The starting design was a nanobody directed at HypA, a hydrogenase maturation factor from Verrucomicrobiota.

Target sequence: MHEVGIMESALAAISQQAGTHGATRVARIVLRIGALSGVDVEALRFAYDALTPGTIAADAVLEIQSVPARAHCGQCDTDFGATGGFILTCPRCRAFSSDIRAGRELDIARLEFPVLP

Starting nanobody: QVQLVETGGGLVQPGGSLRLSCTASGFTSDVGFSHWVRQAPGKGLEWLSGIFENSGRAFYADSVKGRFTISRDNAKNTLYLQMNSLQPDDTAVYFCAKLVYPGMGGAEEYWGQGTQVTVSS

The predicted pose of the binder on its target:
């Protein structure tokens, strides 16, 4: 499953970052998933549930922030959202834009660690 | 070294068909979005069709819906555009492009150099 490999990469990076902070557990994981990545959020959540037992993320809450695709039309000098979520054609002049301003994301936006007594 | 190479362009009569190929090499990830864009003489870029690498879900511009079909052979790492019922105003340079995700943290965008399609009697 493609989303399994993505989650494995994310959990490896999370474990390394937690270790740098001296943390033994993670409380919350916030991922940003751009519309142009094609990542299936439900498949990603399934992979998360399958991969986290026995890790520092076993009890962590997974939050997924979906990011819609947006581009800039150089001809009209304006930003626009993608038609149908993926089509980067300017609604004013109908020109295709390759100047993507949002929707390419696939990253860890935030980690939260438990509050220690 | 990452490359995209388009092939399959050429001269065709109106009503004819062509299949364009875009072969990718040097890529280490199969996460992303692949698409075809064309540029007719004296005009800007026109987006035609796109496909998500993992799901195979495809999208088409209204101008080509029903005539063009995008597809992918993952074993050959090749993207196709089947073009049917070609008309003179389909004459353009056709480009393939890919947005790929080698891992967490960033997307990479690549373009081929284009292949010429000419529809003329």
């Amino acid at each position: 499953m493609h989303e399994v490999g993505i989650m494995e990469s994310a959990l490896a990076a999370i474990s390394q970052q937690a270790g740098t902070h001296g943390a033994t557990r993670v409380a919350r994981i916030v991922l940003r998933i751009g519309a142009l990545s094609g990542v299936d959020v439900e498949a990603l959540r399934f992979a998360y549930d399958a991969l986290t037992p026995g890790t520092i993320a076993a009890d962590a809450v997974l939050e997924i922030q979906s990011v819609p695709a947006r581009a800039h039309c150089g001809q009209c000098d304006t930003d626009f959202g993608a038609t149908g979520g993926f089509i980067l054609t300017c609604p004013r002049c109908r020109a295709f834009s390759s100047d993507i301003r949002a929707g390419r994301e696939l990253d860890i936006a935030r980690l939260e660690f438990p509050v220690l007594p | 070294q990452v490359q995209l190479v388009e092939t399959g362009g050429g001269l065709v009569q109106p009503g004819g068909s062509l299949r364009l190929s875009c072969t990718a090499s040097g890529f280490t990830s199969d996460v992303g979005f692949s698409h075809w864009v064309r540029q007719a003489p004296g005009k800007g870029l026109e987006w035609l069709s796109g496909i998500f690498e993992n799901s195979g879900r495809a999208f088409y511009a209204d101008s080509v819906k029903g005539r063009f079909t995008i597809s992918r052979d993952n074993a050959k790492n090749t993207l196709y555009l089947q073009m049917n019922s070609l008309q003179p105003d389909d004459t353009a340079v056709y480009f393939c492009a890919k947005l790929v995700y080698p891992g967490m943290g960033g997307a990479e965008e690549y373009w081929g150099q284009g292949t010429q399609v000419t529809v003329s009697s």

All structures and binding effects described here were model predictions, and experiments might show otherwise. Residues are numbered sequentially along each chain, without an antibody numbering scheme.

The nanobody engaged HypA with all three binding loops and part of its framework. In CDR1, Asp30 and Val31 met the target's first helix around His2 and Ile6. In CDR2, Phe52 covered target residues 36 to 38 and Phe86, while Asn54 hydrogen-bonded to target Glu3 and Gly38. CDR3 laid Tyr101, Met104 and Gly105 along the target segment from Arg104 to Asp107. Framework residues Val37, Leu45 and Trp47 gathered around target Phe96. Each subsequent design was made from the best so far, the incumbent, and compared with it.

## Design 1: positions 52 and 101

With isoleucine in place of Phe52 and aspartate in place of Tyr101, the modelled interface deteriorated. Both rings had rested against target Ser37 and its surroundings, and the tyrosine had hydrogen-bonded to the backbone of target Arg104. The variant could not be placed reliably, and neither replacement could be blamed alone.

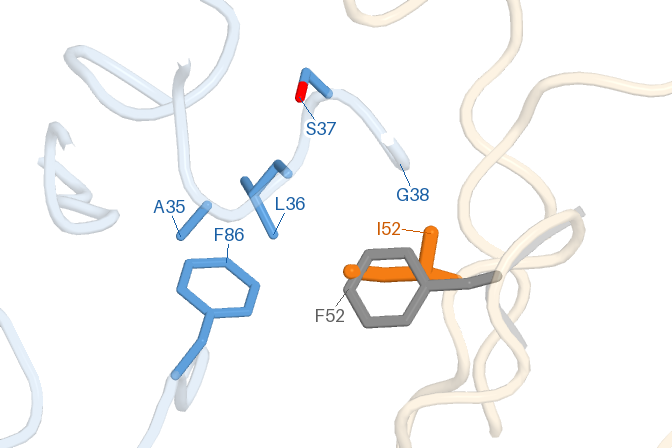
Isoleucine (orange) in place of Phe52 (gray), with target Leu36, Ser37, Gly38 and Phe86 in blue. Only one of the repeated predictions is pictured each time, with dashes for its possible hydrogen bonds; a bond that most other predictions lack is treated as absent in the text.

## Design 2: positions 30 and 33

Leucine in place of both Asp30 and Phe33 was predicted to be beneficial, and this design became the incumbent. Position 30 still hydrogen-bonded to target His2, now through its backbone, and position 33 still only grazed target Leu36. The gains lay between them: binder Val31 reached target Val39, and binder Gly32 formed a main-chain hydrogen bond with target Ser37. Together the replacements may have let CDR1 settle closer.

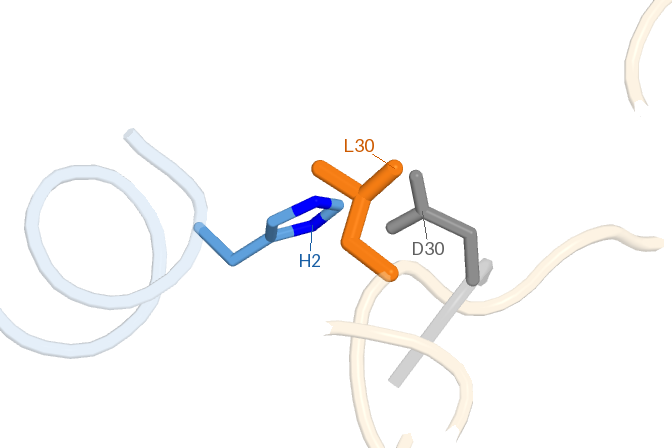
Leucine in place of Asp30, with target His2.

## Design 3: position 106

Aspartate in place of Gly106 was predicted to be neutral and was not kept. The glycine's main-chain bond to target Leu106 disappeared, as did the contacts of binder Leu30 with target His2 and binder Val31 with target Val39. A new hydrogen bond from the backbone of binder Met104 to target Ser9 may have partly compensated.

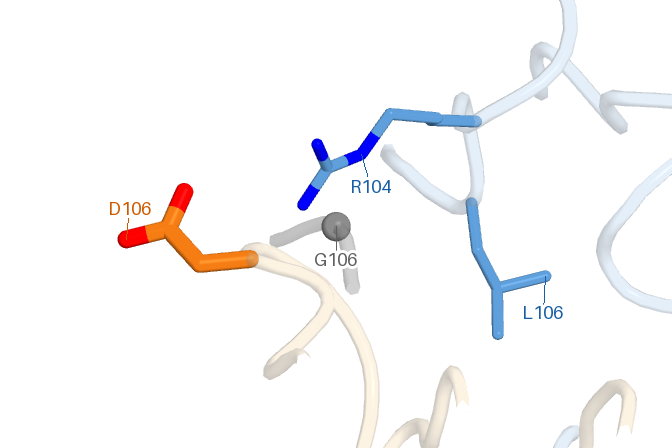
Aspartate in place of Gly106, with target Arg104 and Leu106.

## Design 4: position 101

Predicted affinity was much lower with histidine in place of Tyr101. The tyrosine had lain against target Ser37, Arg104 and Leu106, whereas the variant had no dependable binding geometry. A smaller, more polar ring probably could not both fill that space and reach the target backbone.

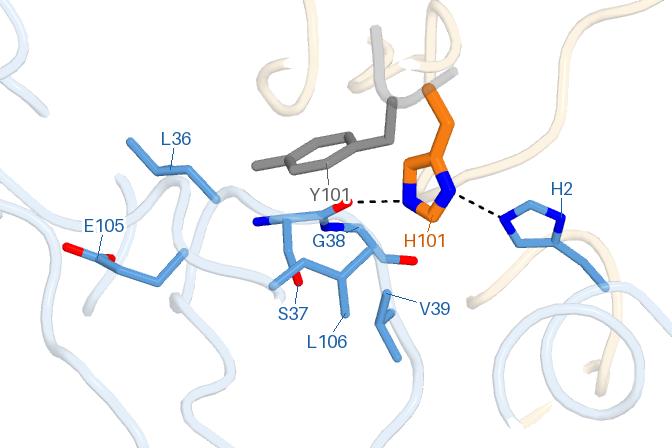
Histidine in place of Tyr101, with target Leu36, Ser37 and Leu106.

## Design 5: positions 30 and 101

Methionine in place of Leu30, combined with alanine in place of Tyr101, was expected to hurt severely. No credible complex emerged. Leu30 had bonded to target His2 only through its backbone, so the missing tyrosine ring and hydroxyl were the likelier cause, although the effects were not separated.

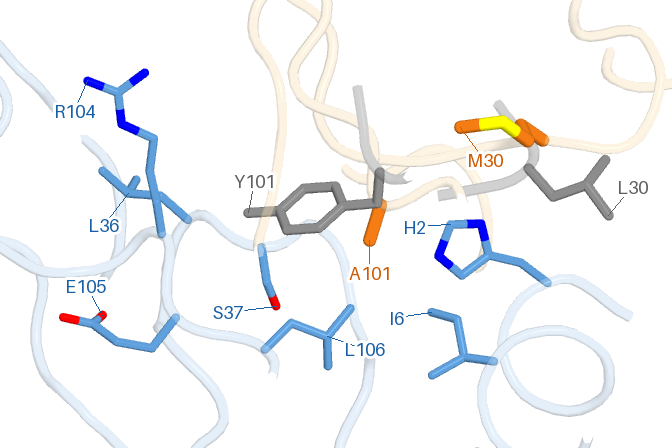
Alanine in place of Tyr101 and methionine in place of Leu30, with target His2, Ser37, Arg104 and Leu106.

## Design 6: position 30

Glycine in place of Leu30 left predicted affinity about the same. The backbone hydrogen bond to target His2 faded to a marginal contact, suggesting that neither this bond nor the leucine side chain contributed much. The incumbent kept its leucine.

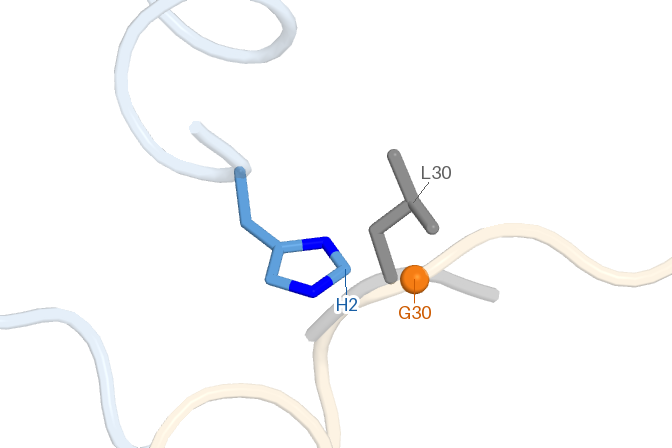
Glycine in place of Leu30, with target His2.

## Design 7: positions 31 and 32

Tyrosine in place of Val31 and serine in place of Gly32 were together predicted to be deleterious. Valine had fitted against target Ile6 and Val39, but tyrosine merely brushed His2, and serine lost the main-chain bond to target Ser37. Hydrogen bonds from binder Leu30 to target His2 and binder Asn54 to target Glu3 also vanished, so the disturbance extended into CDR2.

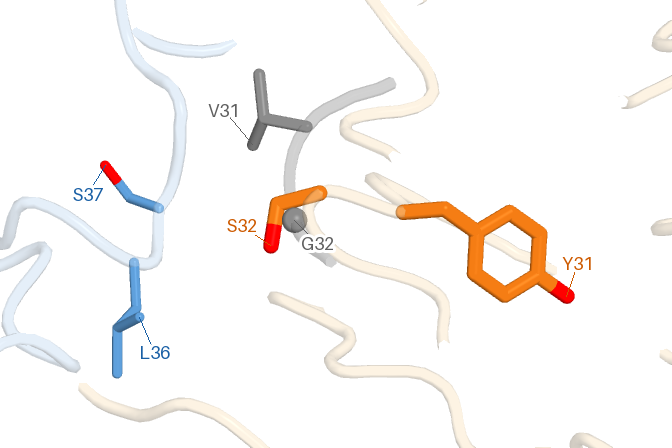
Tyrosine and serine in place of Val31 and Gly32, with target Leu36 and Ser37 and the old binder overlaid on the new pose.

## Design 8: positions 31 and 104

With tyrosine in place of Val31 and phenylalanine in place of Met104, the modelled interface held level, and the incumbent stayed. This time the tyrosine contacted target His2 and Ile6 and bonded to the His2 backbone, while binder Leu30 lost its hydrogen bond. Phenylalanine kept methionine's target partners, Ser9, Ala10, Leu106 and Asp107, and added Ile6, Leu31 and Ile108. Wider contact brought no net advantage.

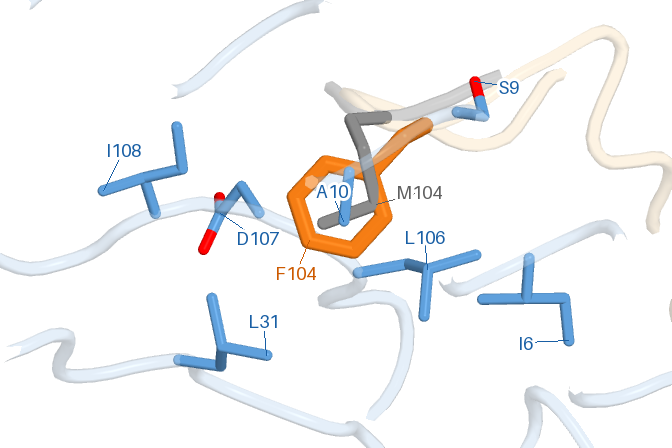
Phenylalanine in place of Met104, with target Ile6, Ala10, Leu31, Leu106 and Ile108.

## Design 9: position 32

Asparagine in place of Gly32 lowered predicted affinity. The main-chain bond to target Ser37 was lost, binder Val31 left target Val39, and binder Asn54 no longer bonded to target Glu3. The resemblance to design 7 suggested that the loop needed glycine's small size or backbone freedom here.

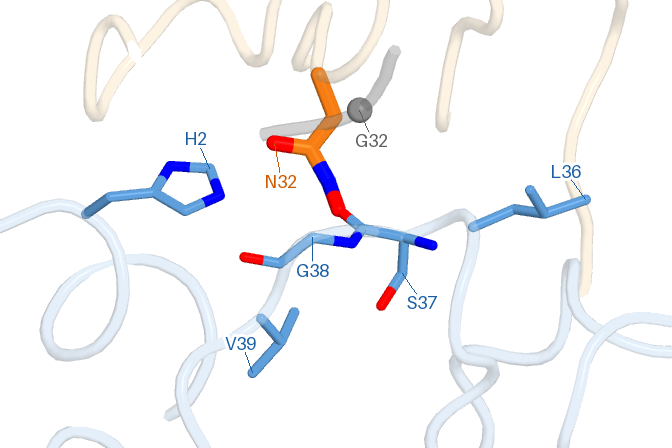
Asparagine in place of Gly32, with target His2, Ser37 and Val39.

## Design 10: position 104

Tyrosine in place of Met104 was predicted to be strongly deleterious. Methionine had occupied a largely nonpolar site between target Ala10 on the helix and Leu106 on the strand; the variant's placement was uncertain. Since phenylalanine had been accommodated in design 8, the cost of burying an extra hydroxyl was a plausible explanation.

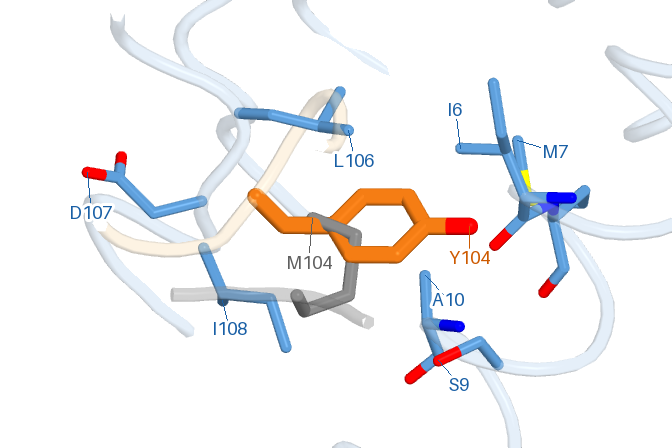
Tyrosine in place of Met104, overlaid on the earlier pose, with target Ile6, Met7, Ala10 and Leu106.

## Design 11: positions 52 and 101

With isoleucine in place of Phe52 and arginine in place of Tyr101, the modelled interface deteriorated sharply. Both aromatic rings beside target Ser37 were gone, and the nanobody found no well-defined position. A positive charge near target Arg104 may have added to the damage, but the pair did not reveal each replacement's share.

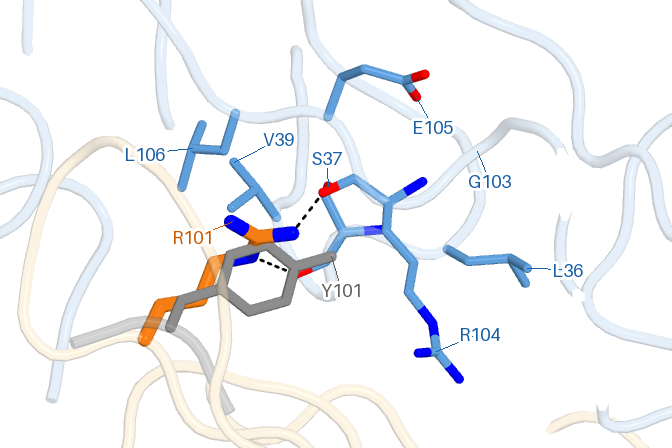
Arginine in place of Tyr101, with target Leu36, Ser37, Arg104 and Leu106.

## Design 12: position 101

Leucine in place of Tyr101 made predicted affinity far lower, and the complex could not be modelled with confidence. Leucine offered nonpolar surface, but neither a flat ring to lie against target Ser37, Arg104 and Leu106 nor a hydroxyl for the Arg104 backbone. Taken with the histidine result, this suggested that the site depended on tyrosine's combination of shape and reach.

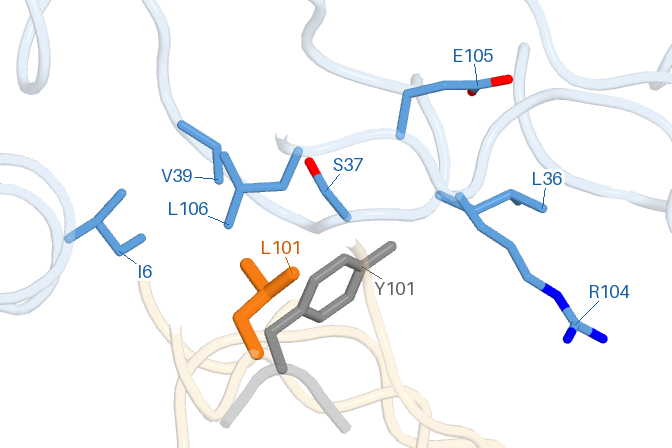
Leucine in place of Tyr101, with target Ser37, Val39, Arg104 and Leu106.

## Design 13: position 109

Aspartate in place of Glu109 was expected to help, and this design became the incumbent. The replacement kept the negative charge and shortened the side chain by one methylene group. Both residues made only glancing contact with target Arg104, so the contacts did not explain the gain.

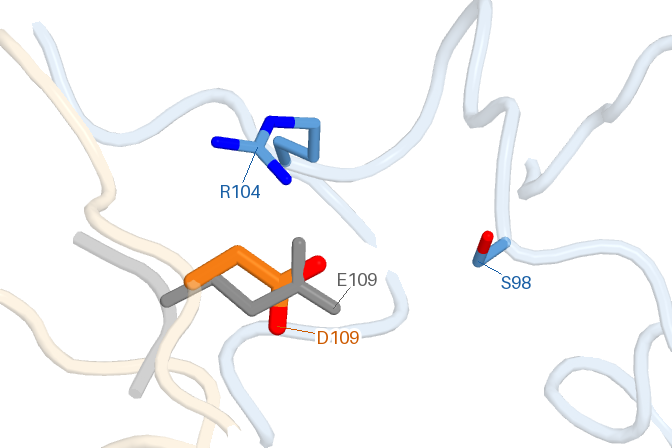
Aspartate in place of Glu109, with target Ser98 and Arg104.

## Design 14: position 32

Serine in place of Gly32, now on its own, was predicted to be deleterious. Once more the main-chain bond to target Ser37 broke, and binder Val31 parted from target Val39. Even a small side chain seemed to keep the loop from seating, which strengthened the case for glycine.

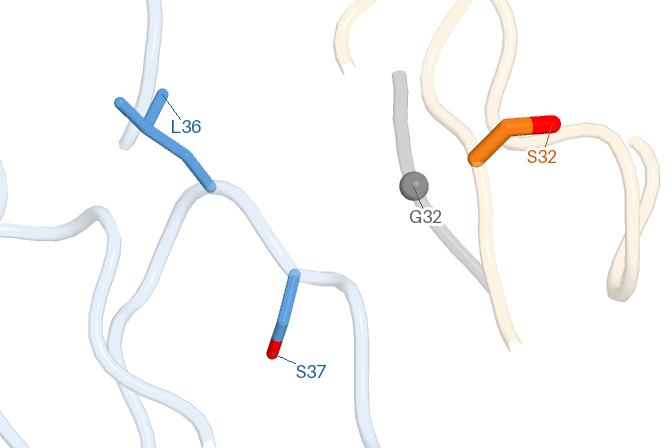
Serine in place of Gly32, with target Leu36 and Ser37.

## Design 15: position 104

With arginine in place of Met104, predicted affinity was lower. Methionine had nestled among target Ser9, Ala10, Leu106 and Asp107, whereas arginine made no lasting contact with HypA. Its charged tip was probably too costly to take out of water, consistent with the site's apparent intolerance of the tyrosine hydroxyl.

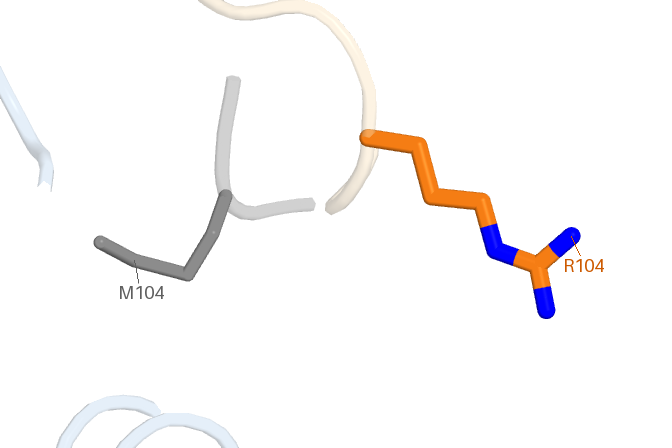
Arginine in place of Met104, with the old binder overlaid on the new pose and no target residue near enough to draw.

## Design 16: position 104

Phenylalanine in place of Met104, with no accompanying replacement, was predicted to be neutral. As in design 8, the ring added target Ile6, Leu31 and Ile108 to methionine's contacts, and the backbone bonded to target Ser9. Binder Leu33 also reached target Phe86. The flexible methionine apparently served this nonpolar site as well as the larger ring, and it was retained.

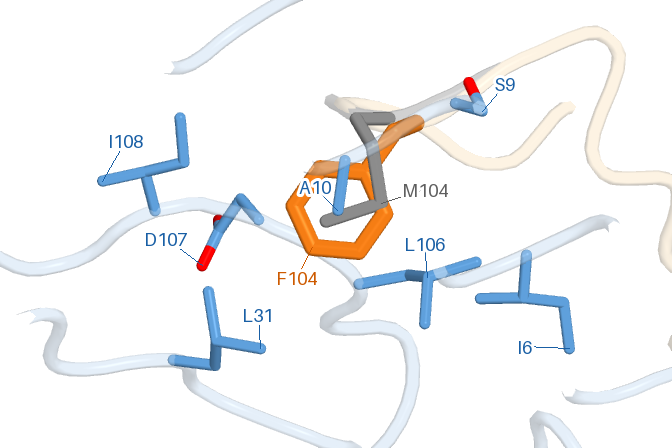
Phenylalanine in place of Met104, with target Ile6, Ser9, Leu31, Leu106 and Ile108.

## Design 17: position 106

When aspartate was again put in place of Gly106, the modelled interface improved, giving a new incumbent. In this background the glycine had lacked a persistent partner, while aspartate lay against target Arg104, although near the like charge of target Asp107. Binder Ala107 gained a main-chain bond with target Arg104, and binder Leu99 and Trp111 reached target Ile100 and Ser98, respectively. These gains presumably outweighed any repulsion. The same replacement had been neutral in design 3, which differed only in having Glu109, so its value seemed to depend on the rest of the loop.

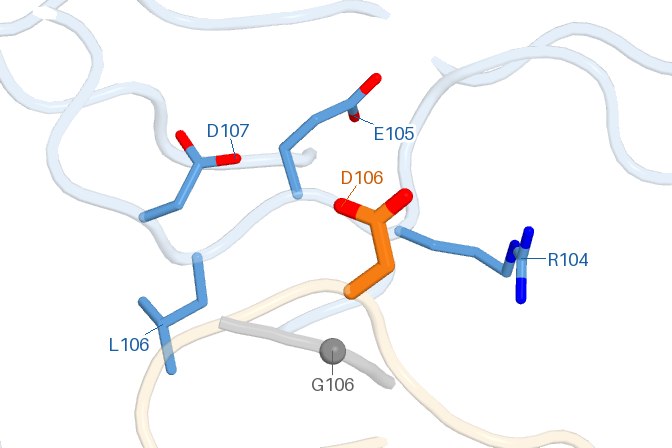
Aspartate in place of Gly106, with target Arg104, Glu105, Leu106 and Asp107.

## Design 18: positions 31 and 106

Lysine in place of Val31, together with histidine in place of Asp106, was expected to hurt greatly. Lysine gave up valine's nonpolar contacts with target Ile6 and Val39 and only skimmed Ser37, while histidine held no stable contact. The main-chain bonds from binder Gly32 and Ala107 were lost, along with the contact between binder Leu99 and target Ile100. A new salt bridge from binder Asp109 to target Arg104 did not make up for the disruption of two loops, for which either replacement could have been chiefly responsible.

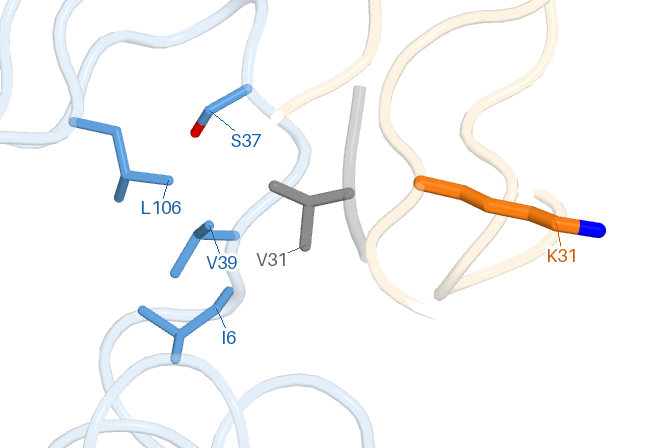
Lysine in place of Val31, with target Ile6, Ser37, Val39 and Leu106.

## The final incumbent

Design 17 ranked highest, with predicted affinity far above that of the start and a confidently modelled interface. It carried leucine in place of Asp30 and Phe33, and aspartate in place of Gly106 and Glu109.

Final nanobody: QVQLVETGGGLVQPGGSLRLSCTASGFTSLVGLSHWVRQAPGKGLEWLSGIFENSGRAFYADSVKGRFTISRDNAKNTLYLQMNSLQPDDTAVYFCAKLVYPGMGDAEDYWGQGTQVTVSS

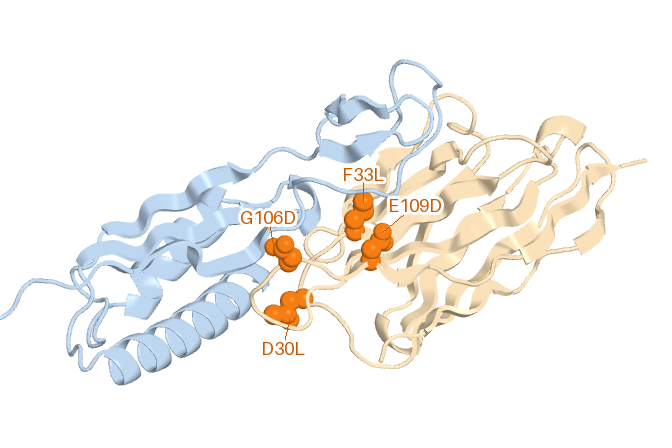
The whole final complex, with HypA in pale blue, the nanobody in pale orange and the side chains that differ from the start as orange spheres.

## What the predictions favored

In CDR3, the predictions favored tyrosine at binder position 101, covering target Ser37, Arg104 and Leu106 and bonding to the Arg104 backbone. Position 104 called for a nonpolar side chain, methionine or phenylalanine, between the target's helix and strand. Aspartate was preferred at 109 and, with that in place, at 106, flanked by main-chain bonds from binder Gly105 and Ala107.

In CDR1, the favored arrangement was glycine at 32 against the backbone of target Ser37, with valine at 31 on target Ile6 and Val39. The leucines at 30 and 33 helped as a pair, though glycine served about as well at 30. Binder Phe52, Asn54 and the framework cluster around target Phe96 remained in the interface, but none was varied alone.

The predictions argued against replacing Tyr101, adding a side chain at 32, or bringing a hydroxyl or positive charge to 104. They also disfavored the pairing of lysine at 31 with histidine at 106.